# Fitting a nanobody to an acyl carrier protein

The target was an acyl carrier protein from Bacillota, a member of the family of small, acidic proteins that ferry acyl chains between enzymes. The site was a largely helical surface, with hydrophobic side chains bordered by aspartates and glutamates.

Target sequence: MTEEVILEKIIALIKKQRSRIDFDITEKTALKDDLGVDSIELVEFVINIEDEFGIDIPDEDVDGMVSMGDMLNYLVKRLNQS

Starting nanobody: EVQVVESGGGLVQPGGSLRLSCAASGFTSPDVRILIAWYRQAPGNQHERVAIIFARIMTIYPDSVKGRFTISRDNAKNTGYLQMNSLKSEDTAVYYCARIDISRTTHERYEYWGQGTQVTVSS

Co-folded model of the target and the binder:
């Protein structure tokens, strides 16, 4: 699964979770500062990612993510490993 | 039954520090992601969330306390801590710990609240 396809799926998840988005979502989007303004919605976003891709994301792996690009790189690695 | 008990409140002078503890014991399902949050309420005001932590170090604070308050947790004990530095009179409130469980399968939210601990910042 390519990074582009993963990003498209993530954008769709965020649009479902939030009633409106005032900005474009790119790899530079900050997880805490841009998406985490509502703190609990950020946790729900992580859970939605786990559901969409059928994976379990350990807390220590979440701790390493600052931007959407970090999430994308993580997912490319997780989903393309056997 | 999850039980939440706060401790560590008290009277402190402006500029002082306090460390609050939150023991959030009880049943833990492997299906939930657990958050620890601290709220405060002064008389006549609504609850304000002053810190929340999920994962080991993923912390979020409102601007009113950012740089002064630090939340941490011990995941092995489901215990949370709030370090409050550079305290001001406006920090005077009852501080509540909340454990928030979010189901990975149903996405349902379950909140468990303590009874509160008083923090008073006064000369």
């Amino acid at each position: 699964m390519t990074e582009e396809v993963i990003l498209e799926k993530i954008i769709a998840l965020i649009k479902k979770q939030r009633s409106r988005i005032d900005f474009d979502i790119t790899e530079k989007t900050a997880l805490k500062d841009d998406l985490g303004v509502d703190s609990i919605e950020l946790v729900e976003f992580v859970i939605n990612i786990e559901d969409e891709f059928g994976i379990d994301i350990p807390d220590e792996d979440v701790d390493g993510m600052v931007s959407m690009g970090d999430m994308l790189n993580y997912l490319v690695k997780r989903l393309n490993q056997s | 039954e999850v039980q939440v008990v706060e401790s560590g409140g008290g009277l402190v002078q402006p500029g002082g520090s306090l460390r609050l503890s939150c023991a959030a014991s009880g049943f833990t399902s492997p299906d939930v992601r657990i958050l620890i949050a601290w709220y405060r309420q002064a008389p006549g005001n609504q609850h304000e969330r002053v810190a929340i932590i999920f994962a080991r170090i993923m912390t979020i604070y409102p601007d009113s306390v950012k740089g002064r308050f630090t939340i941490s947790r011990d995941n092995a004990k489901n215990t949370g801590y709030l370090q409050m530095n550079s305290l001001k009179s406006e920090d005077t409130a009852v501080y509540y710990c909340a454990r928030i469980d979010i189901s990975r399968t149903t996405h349902e939210r379950y909140e468990y609240w303590g009874q509160g601990t008083q923090v008073t910042v006064s000369s």

All structures were computer models, and all effects on binding were predicted from them rather than measured. Numbering runs sequentially along each chain, without an antibody scheme.

At the start, the nanobody's CDR1 loop lay over target V43 and I47. CDR2 covered target S39, L42, V62 and D63, while CDR3 reached E44, E50, D51 and D56. Each variant was built on the running best, and its changes were kept only if it did better.

## CDR1 and CDR3 around target E50

Given R33N in CDR1, the model expected greatly diminished binding. Binder R33 had rested against target V43 and I47, formed salt bridges with E50 and D59, and hydrogen-bonded to the backbone of target I57. With asparagine, no reliable complex emerged, probably because a short, neutral side chain could neither reach those acids nor offset their charge.

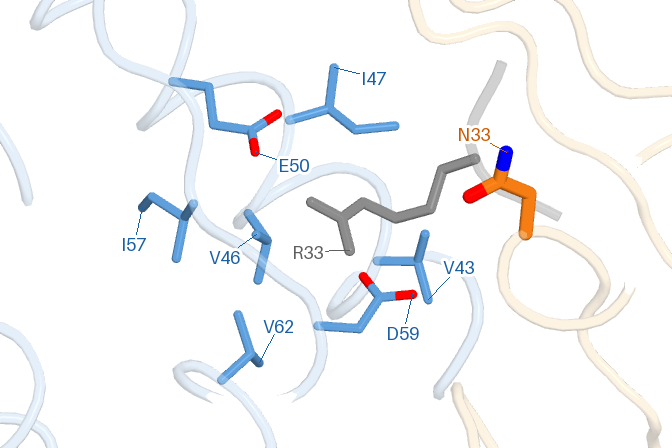
R33N near target V43, I47, E50 and D59, with the old side chain gray, the new one orange and target residues blue. Each close-up shows one of several predicted models, with close polar atoms joined by dashes; some don't hold up in repeat predictions, and the text doesn't count them.

Against the running best, the R104Y variant lost on predicted affinity. This CDR3 arginine had paired with target E50 and D56. Tyrosine cannot form salt bridges, which may explain why the binder's placement became uncertain.

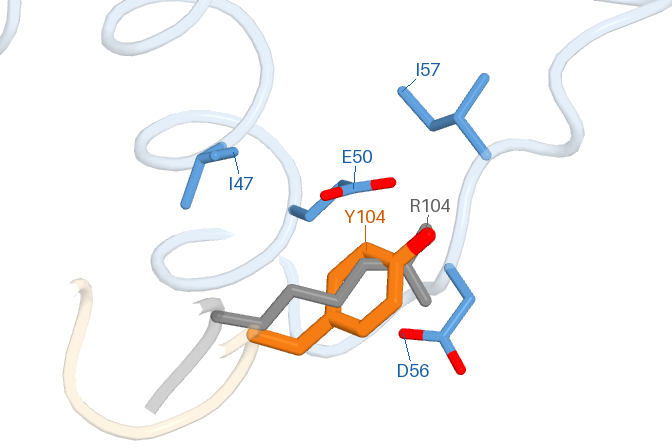
R104Y beside target I47, E50 and D56.

With R33D+T59N, the binder was predicted to fall far short of the running best. Aspartate put a negative charge where R33 had met target E50 and D59, while T59 in CDR2 had made a backbone hydrogen bond to target K32. Repulsion seemed plausible, but there was no dependable structure and the changes were not tested separately.

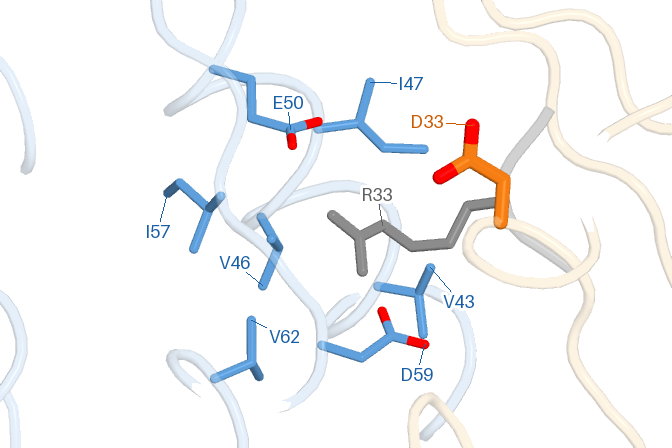
R33D overlaid on the earlier design's pose, near target I47, E50 and D59.

## CDR2 beside target D59 and D63

The predicted effect of A55Y on binding was favorable. Alanine had touched only target D59, whereas tyrosine also lay against E60 and D63, and binder M58 gained contact with target D63. The larger ring probably covered surface that a methyl group left open. A55Y joined the running best.

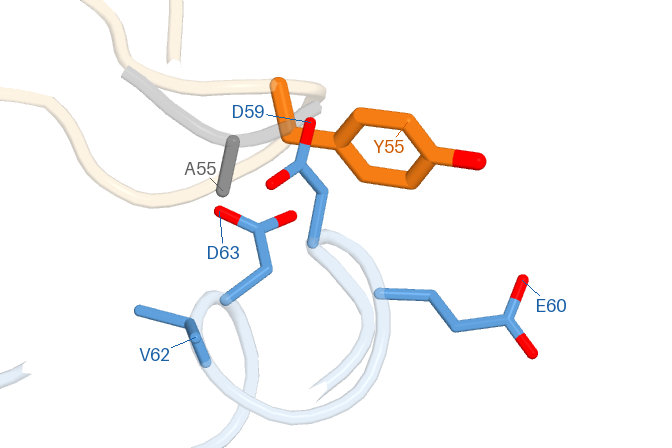
A55Y alongside target D59, E60, V62 and D63.

## CDR1 position 33 and the neighboring CDR2

Given R33K, the model expected essentially unaltered binding. Lysine kept the contact with target I47 and the salt bridge to E50, but lost those with target V43, I57 and D59. Nearby, binder F54 and Y55 gained contacts while L35 and I52 shed some. A long, positive side chain apparently sufficed, though the tie left arginine in place.

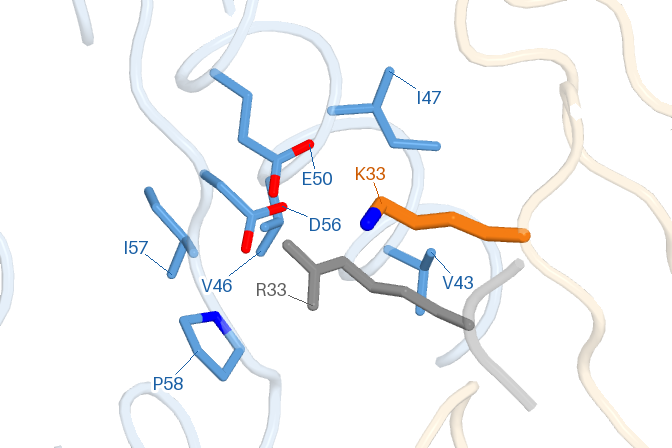
R33K among target V43, I47, E50 and D56.

Against the running best, the R33Y variant lost heavily on computed affinity. The model could not settle on a bound arrangement. Tyrosine offered bulk in place of arginine's salt bridges, suggesting that the position needed positive charge as well as reach.

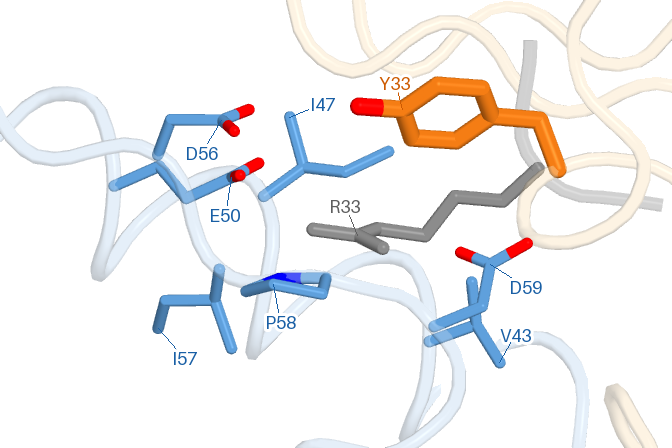
R33Y superimposed on the earlier pose, with target V43, I47, E50 and D59.

Carrying R33K+M58E, the binder outperformed the running best in the prediction. This time lysine reproduced all of arginine's contacts. Binder M58 had leaned on target L42, V62 and D63, whereas E58 made a backbone hydrogen bond to target K32. Binder I57 took up the packing against L42 and V62, and switched its backbone hydrogen bond from target D63 to S39.

Since R33K alone had tied, the gain seemed to require M58E, on its own or together with the lysine, perhaps through a reseating of CDR2. Both changes were carried forward.

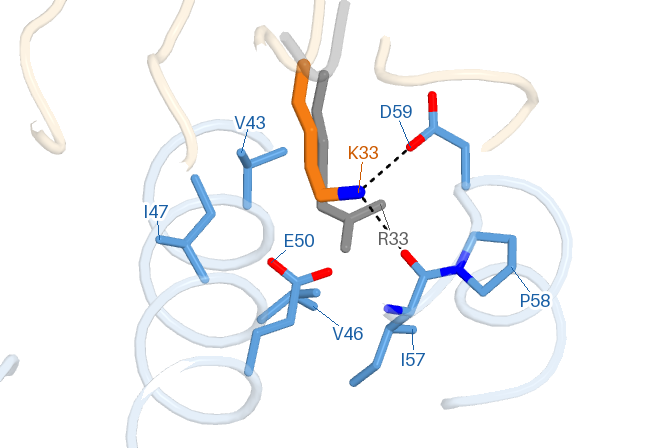
The R33K change of this pair, near target V43, I47, E50 and D59.

## Along the helix from target S39 to D51

The modelled effect of R109E on binding was strongly detrimental. Binder R109 in CDR3 had formed a salt bridge with target E44. Reversing its charge likely turned attraction into repulsion, and no trustworthy complex was found.

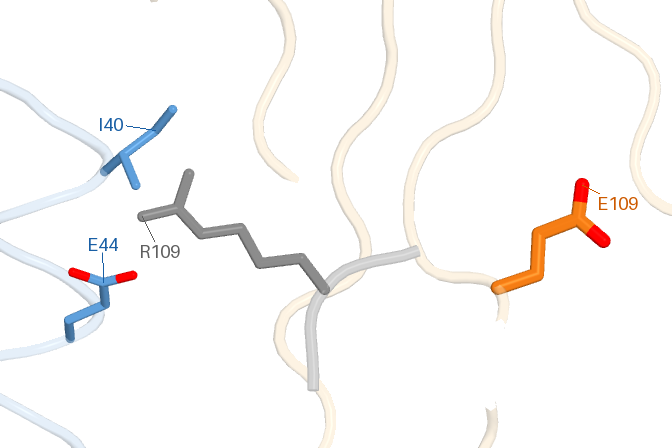
R109E placed on the earlier pose, beside target I40 and E44.

Given H107Y, the model expected much weaker binding. This CDR3 histidine had sat against target I47 and hydrogen-bonded to D51. The longer tyrosine may have been unable to do both, although its placement was too uncertain to tell.

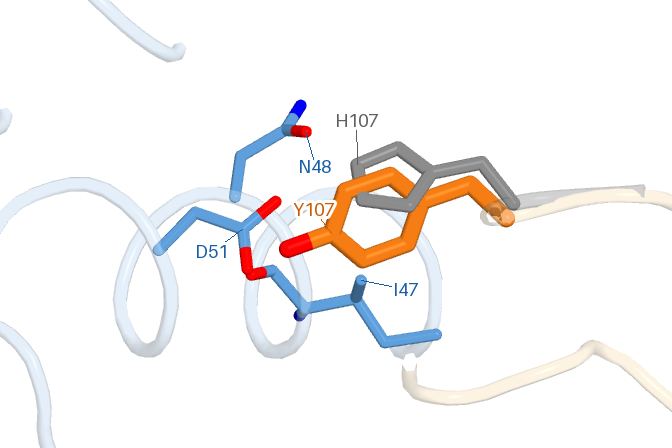
H107Y overlaid on the earlier pose, with target I47, N48 and D51.

Against the running best, the L35W variant lost by a wide margin on predicted affinity. Binder L35 in CDR1 had nestled against target S39, I40 and V43. Tryptophan gave no convincing fit, possibly because its double ring needed more room than the helix allowed.

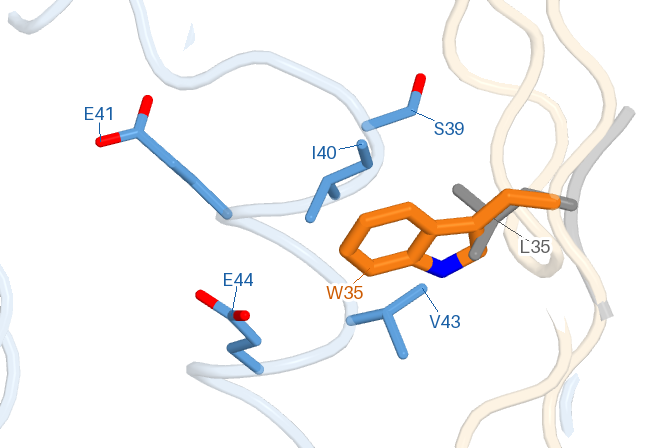
L35W on the earlier pose, facing target S39, I40, V43 and E44.

## CDR2 between target E60 and K32

With Y55K+E58S, the binder was computed to perform far below the running best. Binder Y55 had covered target D59 and E60, and E58 had made the backbone hydrogen bond to target K32. Lysine might seem a natural partner for those acids, but losing the ring, the glutamate or both may have cost more. The model offered no reliable structure, and neither change could be singled out.

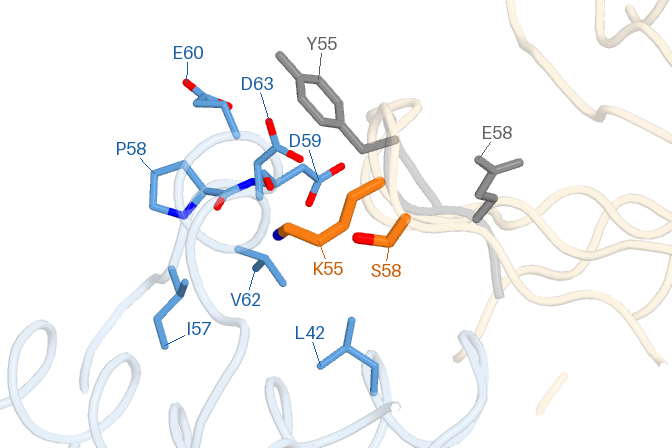
Y55K+E58S laid over the earlier pose, near target L42, D59, E60 and D63.

The effect of T59Y on predicted binding was favorable. Threonine had only grazed target K32, D38 and S39, while tyrosine settled against K32, V37 and D38. Binder Y61 also gained packing and a hydrogen bond with target D38, though binder I52 lost touch with target S39, and I60 with K32. The ring probably turned a loose edge into useful interface, and T59Y was kept.

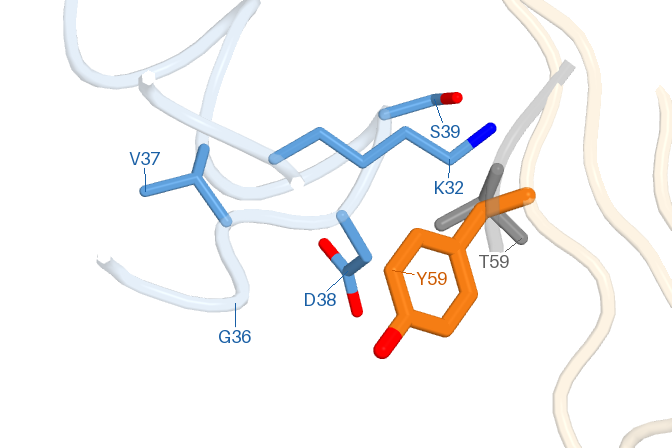
T59Y next to target K32, V37, D38 and S39.

## The surface around target S39 and L42

Given L35F+I57F, the model expected diminished binding. Binder F35 touched the same residues as leucine had. Binder F57 kept the backbone hydrogen bond to target S39 and lay against S39 and L42, but lost V62 and D63. Binder K33 and I102 also lost contact with target I47, and I102 with V43. The added bulk may have nudged the binder off the helix, though either ring could have been responsible.

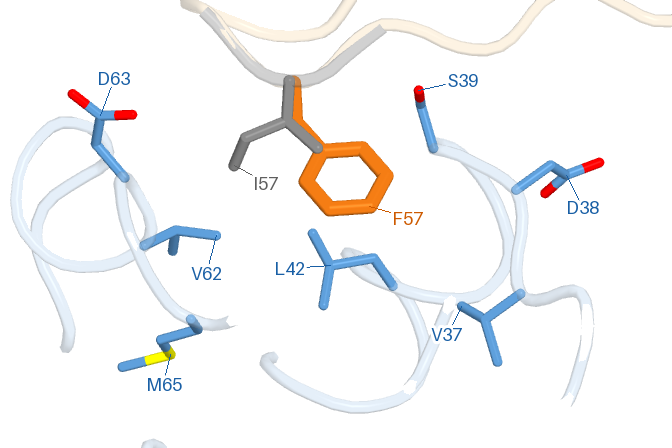
I57F among target S39, L42, V62 and D63.

Against the running best, the I57S variant lost badly on modelled affinity. The binder's isoleucine had fitted against target L42, V62 and D63, and with serine the complex became uncertain. A small, polar side chain presumably could not cover this partly hydrophobic patch.

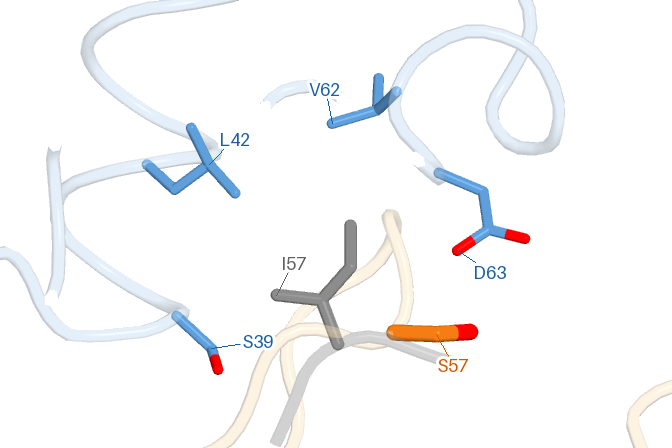
I57S superimposed on the earlier pose, with target S39, L42, V62 and D63.

## CDR3 around target I47

With S103D, the binder was predicted to underperform the running best. Serine and aspartate alike only brushed target I47, and binder I52 and Y59 even gained contact with target S39. The contacts did not explain the loss, though extra negative charge near an acidic target may have contributed.

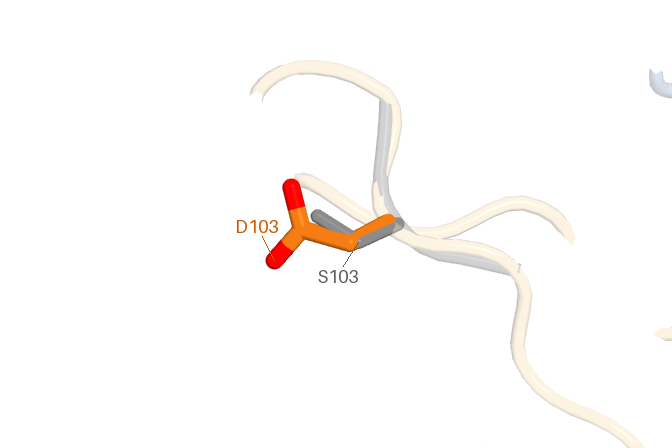
S103D, with no target residue close enough to be drawn.

The computed effect of I102E on binding was severely detrimental. Binder I102 had covered target V43 and I47, and glutamate yielded no credible bound structure. Burying a charge against those hydrophobic side chains was probably too costly.

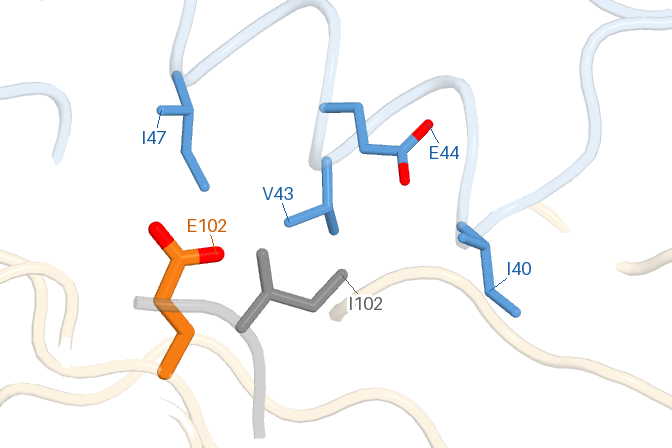
I102E placed on the earlier pose, near target V43, E44 and I47.

Given R104K, the model expected sharply diminished binding. Binder R104 had lain along target I47 while pairing with E50 and D56, and the lysine variant could not be placed with confidence. Since tyrosine had also lost here, the position seemed to need arginine's reach and broad, hydrogen-bonding guanidinium group, beyond charge or size alone.

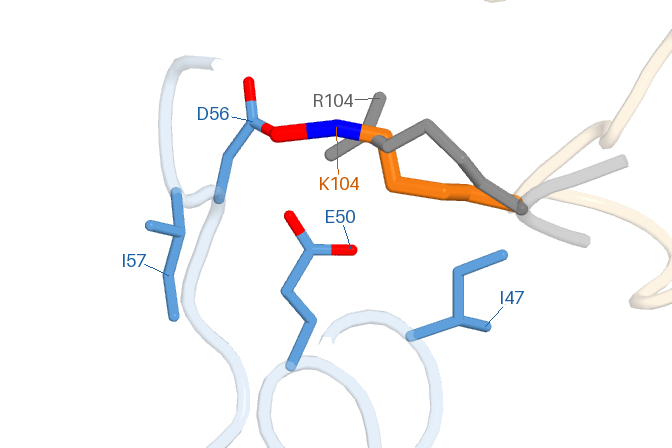
R104K beside target I47, E50 and D56.

## What this target wants from a binder

The best design overall carried R33K+A55Y+M58E+T59Y. It was predicted to bind far better than the starting nanobody, and its interface was modelled with confidence.

Final nanobody: EVQVVESGGGLVQPGGSLRLSCAASGFTSPDVKILIAWYRQAPGNQHERVAIIFYRIEYIYPDSVKGRFTISRDNAKNTGYLQMNSLKSEDTAVYYCARIDISRTTHERYEYWGQGTQVTVSS

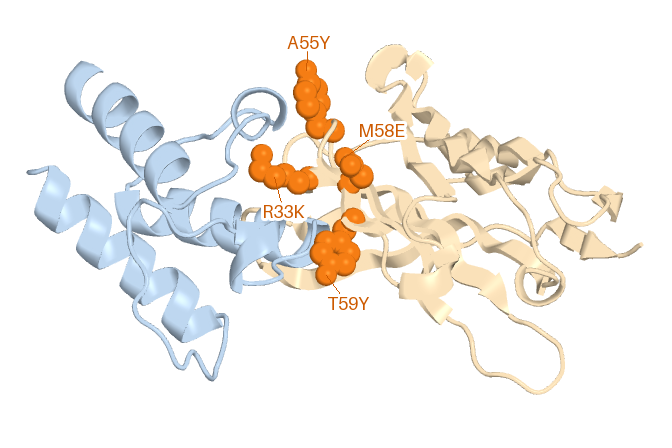
The final complex, with the target pale blue, the binder pale orange and side chains that differ from the start as orange spheres.

The predictions favored positive binder side chains aimed at particular acids: lysine or arginine at 33 for target E50 and D59, arginine specifically at 104 for E50 and D56, and arginine at 109 for E44. Histidine at 107 suited target D51. Binder R56 paired with target D63, but was never varied.

In the hydrophobic center, they favored medium-sized aliphatic residues, with binder L35 and I102 over target I40, V43 and I47, and binder I57 over target L42 and V62. At the CDR2 edges, where small side chains had made limited contact, they preferred tyrosines at 55 and 59. Glutamate at 58 was favored in the company of K33.

They argued against acids at binder positions 102, 103 and 109, losing the positive charge at 33, shrinking 57 to serine, and crowding the target helix with larger rings. Even a conservative swap depended on its setting: lysine stood in for arginine at 33, but carried a large predicted cost at 104.